Q: The target is a CoA-binding domain-containing protein.

Target sequence: MIERVVRGMRTVAVVGASASPDRPSHQVARYLLDRGVDVVAVNPNLDELFGRPAYPTLLALPGPVDVVDVFRRPEAVPTIAEQAVALGAGALWLQFGVISEEGARIAAEGGLDVVVDRCLKVEHALLR

Starting minibinder: NEVMSEEDFEEQMDMMFEMLNLIEARDFERAKKVLNKFRSKFPDSEVITKITFQEIEEVLQQH

The predicted pose of the binder on its target:
């Protein structure tokens, strides 16, 4: 599953994206963008990231994405999972420490691939 | 507490990524210091029981 998701990801929504260079969500987003992935930032407190528009929620995105990559506290994940299903995303990716059984269940029942407690950057680097 | 604050969660995530970045740079001594600080500051964190955290500990024990 992880390999399929990583190899197939052309557009990734980073939920909890940050403009602060020392934050993990910023570093992962930058890594993916540098590797030719179309990165979309989702954070209600951002207007843009890396010169590209940011969006307040997944529902505000102009279209579906391959991966919804989550850097939010676990309690926020069930709502994000519902939005990812409604958006028609391919996968819900919960980053290191982001663990929500309810959110994972919602996404899986909605037909998404689900990865929990892994880093998209790390897995991409392992596959090249 | 019943619900972890966003700030506490962000700090835990920041420290995990710091450990992983230091491991990638082969700075295992600094990574071990961050691990010890994490365990001291967040002794009851669910993160400590998860596979990724256990993998970090395994690597650092080997170095």
């Amino acid at each position: 599953m992880i390999e399929r998701v990583v190899r197939g990801m052309r557009t990734v929504a980073v939920v909890g994206a940050s403009a602060s260079p020392d934050r993990p969500s910023h570093q992962v987003a930058r890594y993916l963008l540098d590797r030719g992935v179309d990165v979309v930032a989702v954070n209600p407190n951002l207007d843009e990231l890396f010169g590209r528009p940011a969006y307040p929620t997944l529902l505000a995105l102009p279209g579906p994405v391959d991966v919804v990559d989550v850097f939010r506290r676990p309690e926020a994940v069930p709502t994000i999972a519902e939005q990812a299903v409604a958006l028609g995303a391919g996968a819900l990716w919960l980053q290191f420490g982001v663990i929500s059984e309810e959110g994972a269940r919602i996404a899986a029942e909605g037909g998404l691939d689900v990865v929990v407690d892994r880093c998209l950057k790390v897995e991409h680097a392992l596959l090249r | 507490n019943e619900v972890m604050s966003e700030e506490d969660f962000e700090e835990q995530m920041d420290m995990m990524f710091e450990m992983l970045n230091l491991i990638e740079a082969r700075d295992f001594e600094r990574a071990k210091k961050v691990l010890n600080k994490f365990r001291s500051k967040f002794p009851d964190s669910e993160v400590i029981t998860k596979i990724t955290f256990q993998e970090i500990e395994e690597v650092l024990q080997q170095h």

A: All structures and binding effects here are computed estimates, untested by experiment.

Q: Sort the binder mutant with Phe9 to Tyr and Met16 to Gln into one of three predicted bins: stronger binder, weaker binder, or no change.

A: Weaker binder, by prediction. Both mutations make the first helix more polar, but neither design docks reliably, so contacts cannot explain the drop. The starting design remains the current lead.

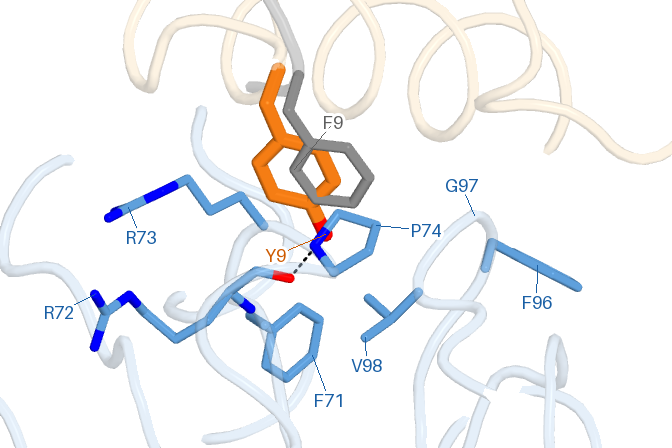
Binder Phe9 to Tyr with target Phe71, Arg72, Arg73 and Pro74; close-ups show old side chains in gray, new ones in orange and target residues in blue. Throughout, dashed lines are the polar contacts of just the one model drawn; a bond that most other predictions lack is treated as absent in the text.

Q: Does predicted binding get worse or better with Asn21 to Ala in the first helix and Lys50 to Met in a loop?

A: Worse, most likely. Both remove polar groups, but with no dependable pose, the cause is unclear. Neither is kept.

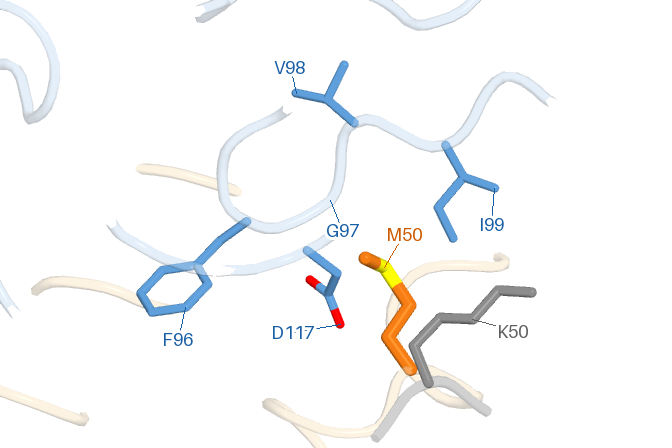
Binder Lys50 to Met with target Gly97, Ile99 and Asp117.

Q: Does the mutant with Met4 to Leu and Ile51 to Leu show enhanced predicted affinity over the current lead?

A: No, the prediction is comparable. These conservative swaps, in the opening loop and third helix, leave the binder's placement uncertain and are dropped.

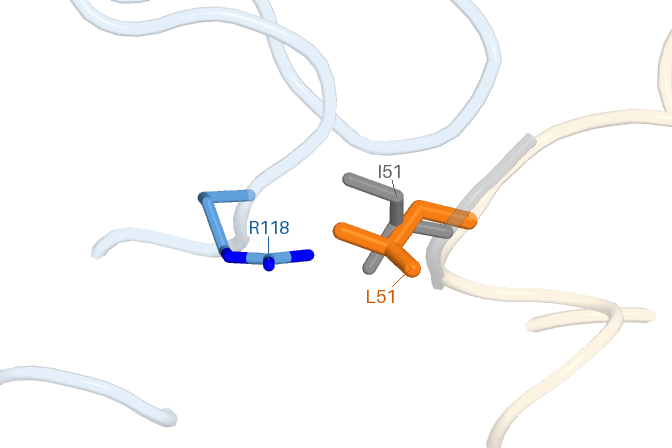
Binder Ile51 to Leu with target Arg118.

Q: Which predicted bin fits Glu10 to Asp with Ile51 to Val?

A: Stronger binder, and the model now settles on a pose. Binder Asp10, in the first helix, forms a salt bridge with target Arg23, while binder Val51 grazes target Asp117. The shorter acid may suit the spacing to the arginine, though either mutation could be responsible. This becomes the current lead.

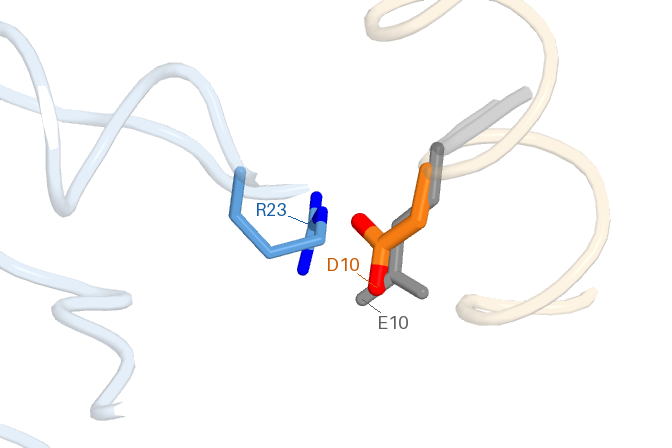
Binder Glu10 to Asp with target Arg23.

Q: Is binding expected to get worse or better with Phe17 to Trp and Leu20 to Pro?

A: Much worse, most likely, and the pose becomes unreliable. In the current lead, binder Phe17 rests against target Pro24, Phe96 and Cys119, and binder Leu20 also meets that phenylalanine. Tryptophan may crowd this hydrophobic patch, and proline may disrupt the first helix. Both are discarded.

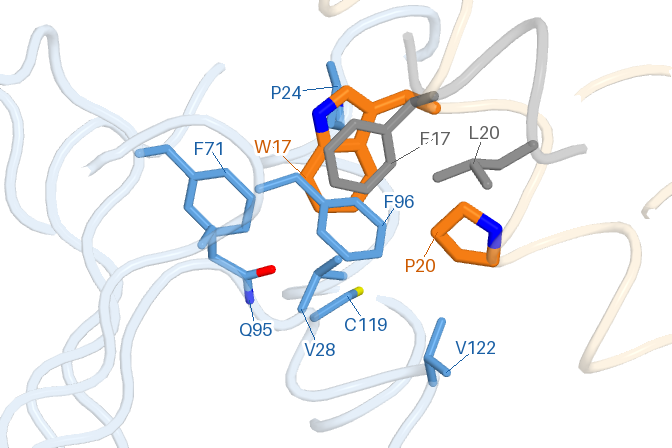
Binder Phe17 to Trp and Leu20 to Pro with target Pro24, Phe71, Phe96 and Cys119.

Q: Does Met4 to Trp with Glu6 to Arg enhance predicted affinity?

A: No, it is sharply diminished in the model, with no reliable docking. Binder Met4 only brushes target Arg73 and Glu75, but binder Glu6, in the first helix, forms salt bridges with target Arg72 and Arg73. Reversing its charge plausibly brings repulsion, though the bulky tryptophan may contribute. The current lead stands.

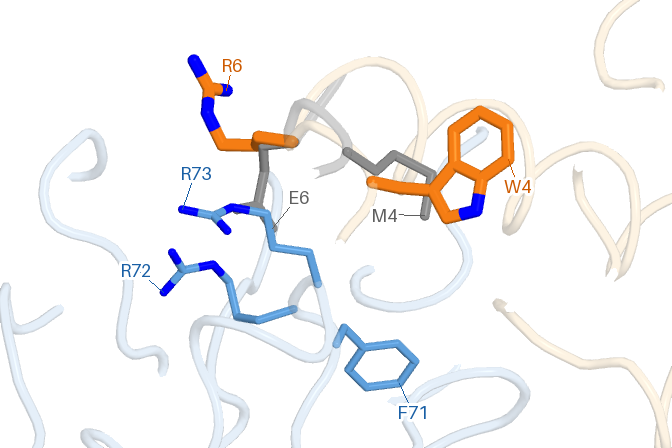
Binder Glu6 to Arg and Met4 to Trp, overlaid on the earlier design's pose, with target Phe71, Arg72 and Arg73.

Q: Sort Asp10 to Glu with Phe17 to Met: stronger, weaker or unchanged in the model?

A: Weaker predicted binder, without a trustworthy pose. The mutations lengthen the acid that pairs with target Arg23 and replace the ring against target Phe96 with a flexible chain. Either could loosen the fit, and neither is kept.

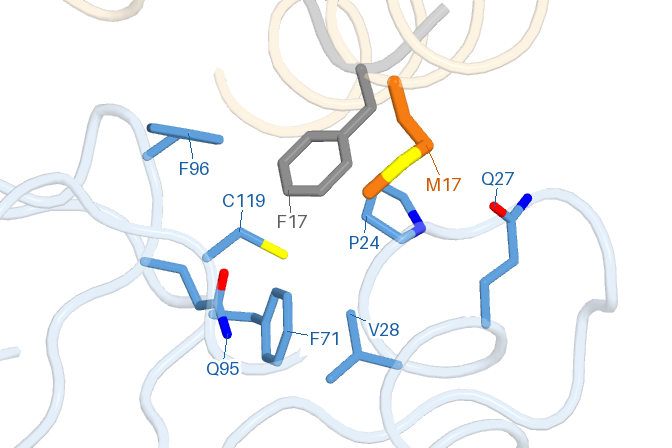
Binder Phe17 to Met with target Pro24, Phe71, Phe96 and Cys119.

Q: Does predicted binding get worse or better with Lys50 to Gly alone?

A: Better, most likely. Binder Lys50 lies against target Ile99, whereas glycine only skims target Ile99 and Asp117. Nearby, binder Val47 now meets target Gly97, and the backbone of binder Val51 hydrogen-bonds to target Asp117. Binder Asp14 loses its packing on target Arg23, and binder Thr52 gives up a hydrogen bond to target Asp117. Glycine probably lets the loop settle more favorably, and this becomes the current lead.

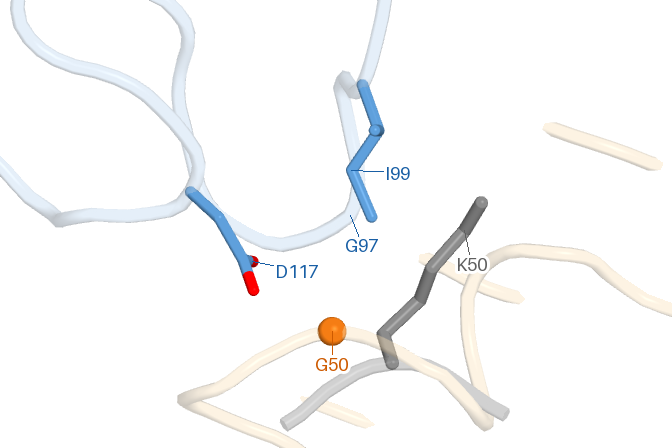
Binder Lys50 to Gly with target Gly97, Ile99 and Asp117.

Q: Is affinity expected to be enhanced with Val3 to Asp and Glu46 to Tyr, both in loops?

A: No, comparable by prediction. Binder Glu46 hardly reaches target Ile99, while tyrosine lies against target Pro74 and Ile99 and hydrogen-bonds to the backbone of target Gly97. However, binder Asp3 puts a like charge beside target Glu75, which valine only grazes, and binder Glu6 and Phe9 lose some contacts. The effects may cancel, and both mutations are dropped.

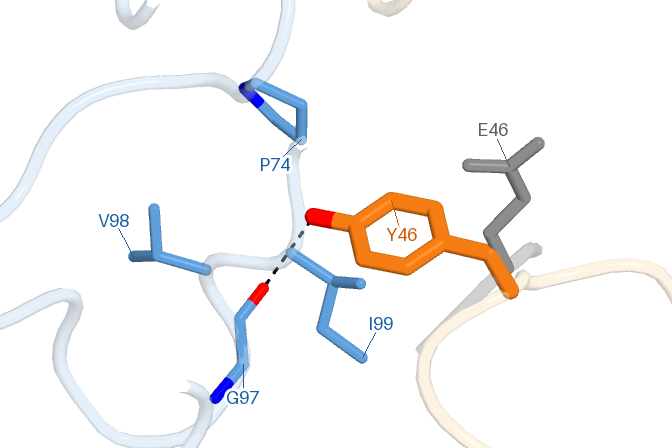
Binder Glu46 to Tyr with target Pro74, Gly97, Val98 and Ile99.

Q: Which predicted bin takes Thr52 to Tyr, in the third helix?

A: No change. Binder Thr52 contacts target Phe96 and hydrogen-bonds to target Asp117 and Arg118. Tyrosine packs against these residues without the hydrogen bonds, and contacts shift along the first helix. Extra packing may simply offset the lost polar interactions. The current lead keeps threonine.

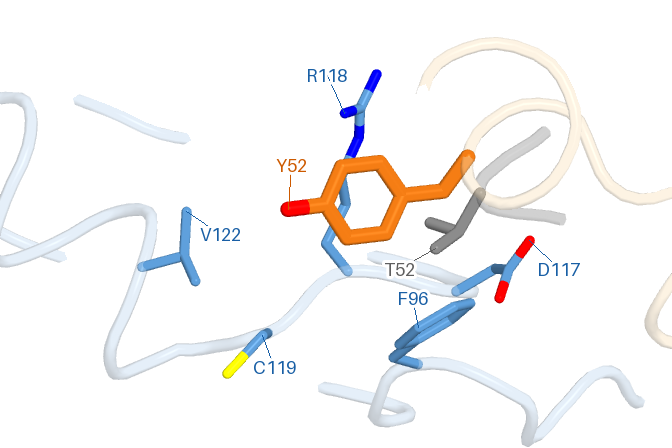
Binder Thr52 to Tyr with target Phe96, Asp117 and Arg118.

Q: Is Gly50 to Glu predicted to make binding worse or better?

A: Much worse, most likely. The glutamate finds no lasting partner. The backbone hydrogen bonds from binder Val51 and Thr52 to target Asp117 disappear, as does the threonine's packing on target Phe96. Since lysine also fares worse than glycine, this loop seems to benefit from having no side chain here, and a negative charge near target Asp117 may add a penalty. Glycine stays.

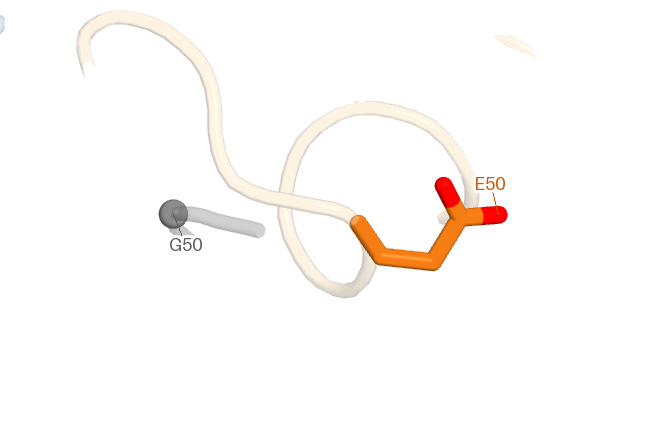
Binder Gly50 to Glu, with the old binder overlaid on the new pose and no target residue near enough to draw.

Q: Does Phe9 to Leu with Val47 to His enhance modeled affinity?

A: No, it is greatly diminished, and the predicted pose is uncertain. Binder Phe9 nestles among target Arg72, Arg73, Pro74, Gly97 and Val98, with binder Val47 also against the glycine. Leucine may underfill that site, or histidine may fit poorly beside it. Neither is kept.

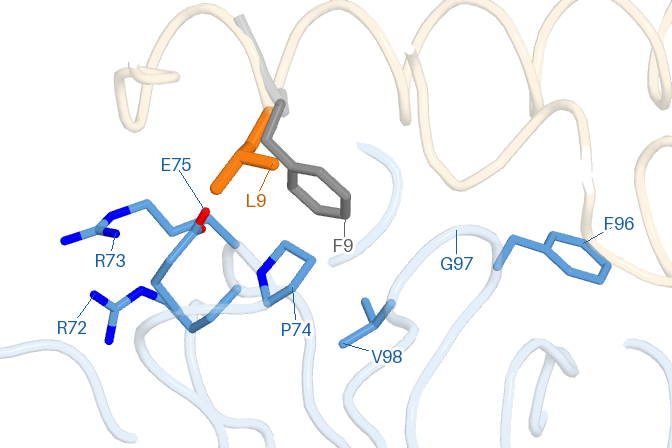
Binder Phe9 to Leu, overlaid on the earlier design's pose, with target Arg72, Arg73, Pro74, Gly97 and Val98.

Q: Sort Met4 to Val with Leu20 to Gln into its predicted bin.

A: Stronger binder, by a large predicted margin. Binder Val4 brushes target Arg73 and Glu75 just as methionine does. Binder Gln20 keeps leucine's contact with target Phe96 and also reaches target Val122. Binder Phe17 gains target Phe71, while binder Glu6 loses packing on target Arg72. Glutamine may suit the edge of the hydrophobic patch, packing while exposing its amide to water, but its share of the gain is unknown. Both mutations enter the current lead.

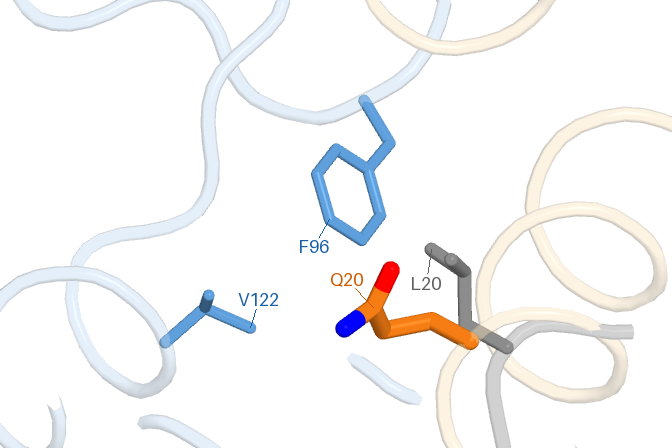
Binder Leu20 to Gln with target Phe96 and Val122.

Q: Does modeled binding get worse or better with Ile56 to Lys, in the third helix?

A: Worse, most likely. Binder Ile56 has no consistent target contact. Lysine reaches target Phe96 and some packing appears elsewhere, but binder Thr52 loses its hydrogen bond to target Arg118. A charge beside the hydrophobic patch may be costly, or isoleucine may support the binder's fold. Isoleucine stays.

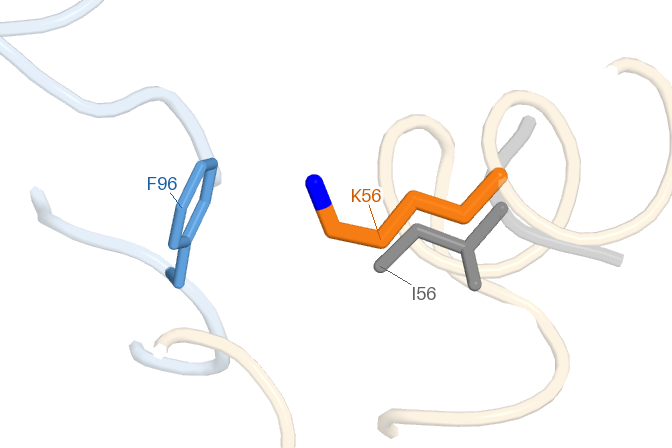
Binder Ile56 to Lys with target Phe96.

Q: Does the mutant with Phe9 to Leu and Met13 to Pro show enhanced predicted affinity?

A: No, the prediction is greatly diminished, with no secure placement. The binder again gives up the ring beside target Pro74, and binder Met13, which rests on target Phe71, becomes a residue liable to kink the first helix. Either could explain the loss, and both are dropped.

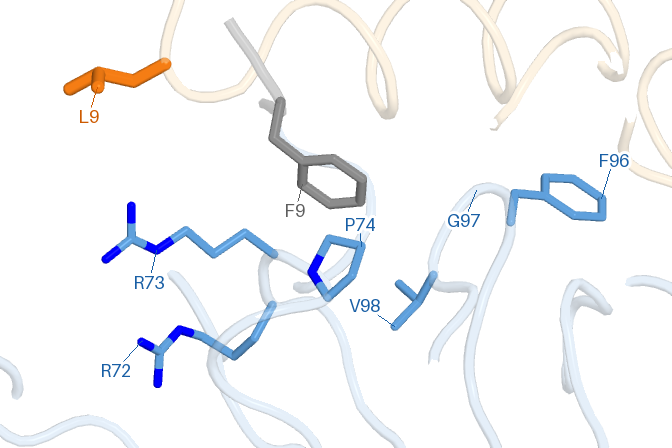
Binder Phe9 to Leu, overlaid on the earlier design's pose, with target Arg72, Arg73, Pro74 and Val98.

Q: Which predicted bin fits Phe9 to Arg with Gln20 to Arg?

A: Much weaker binder, with no dependable pose in the model. One arginine replaces the ring beside target Arg72 and Arg73, and the other replaces the glutamine against target Phe96 and Val122. Charge repulsion and lost packing are both plausible causes. The current lead stands.

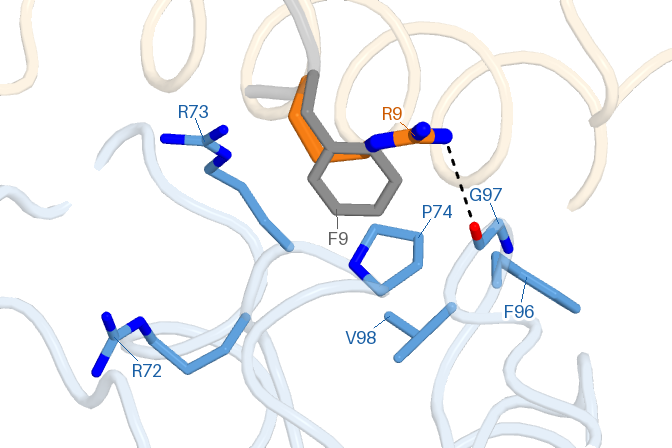
Binder Phe9 to Arg with target Arg72, Arg73, Pro74 and Val98.

Q: Is binding expected to get worse or better with Val3 to Pro?

A: Most likely neither. In the current lead, binder Val3 has no stable target contact, and proline only grazes target Glu75. This loop position seems peripheral, and valine stays.

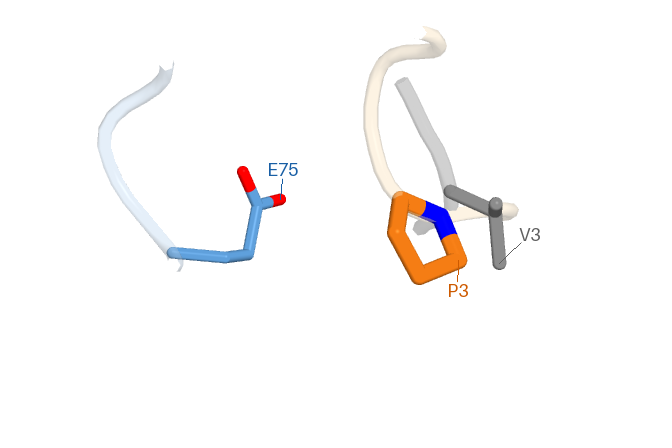
Binder Val3 to Pro with target Glu75.

Q: Does Glu2 to Pro with Thr52 to Ala enhance predicted affinity?

A: Yes, enhanced by prediction. Binder Glu2 makes no lasting contact, while proline brushes target Glu75. Binder Ala52 packs against target Phe96 and Asp117 and keeps a backbone hydrogen bond to the aspartate, giving up threonine's other hydrogen bonds. Binder Phe17 gains target Val28, though binder Glu6 loses its salt bridge to target Arg72 and binder Phe9 leaves target Gly97. Alanine may seat the third helix more snugly, or removing an acid near target Glu75 may help. Both mutations are kept.

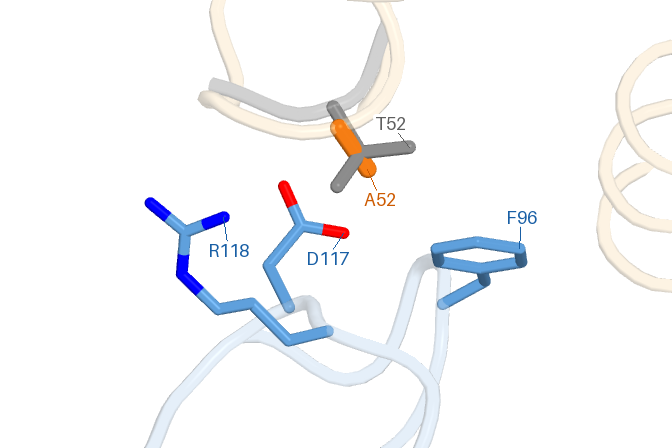
Binder Thr52 to Ala with target Phe96, Asp117 and Arg118.

Q: Which design comes out best overall?

A: This last mutant, with a confidently modeled interface and far better predicted binding than the start. It carries Glu2 to Pro, Met4 to Val, Glu10 to Asp, Leu20 to Gln, Lys50 to Gly, Ile51 to Val and Thr52 to Ala.

Final sequence: NPVVSEEDFDEQMDMMFEMQNLIEARDFERAKKVLNKFRSKFPDSEVITGVAFQEIEEVLQQH

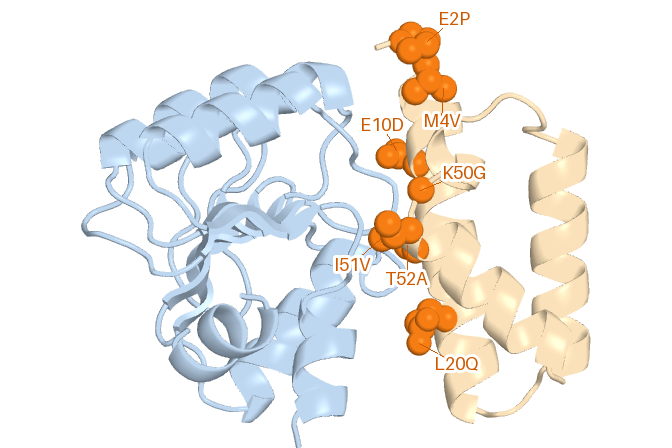
The whole final complex, with the target pale blue, the binder pale orange and side chains that differ from the start as orange spheres.

Q: What does this target want from a binder?

A: The predictions favor an unbroken first helix with a hydrophobic face. Binder Phe9 sits against target Arg72, Arg73, Pro74 and Val98, while binder Met13, Met16 and Phe17 cover the patch around target Pro24, Phe71 and Phe96. Binder Gln20 offers a neutral, polar side chain at its edge.

They also favor acids facing the target's basic rim: binder Asp10 and Asp14 pair with target Arg23, binder Glu24 with target Lys121, and binder Glu55 with target Arg118. Glycine suits binder position 50, followed by the compact Val51 and Ala52, whose backbones hydrogen-bond to target Asp117.

The models disfavor glutamate at binder position 50 and lysine at 56. Prolines within the first helix, positive charges facing target Arg72 and Arg73, and replacements for binder Phe9 or Phe17 also look worth avoiding, though that evidence comes only from paired mutations.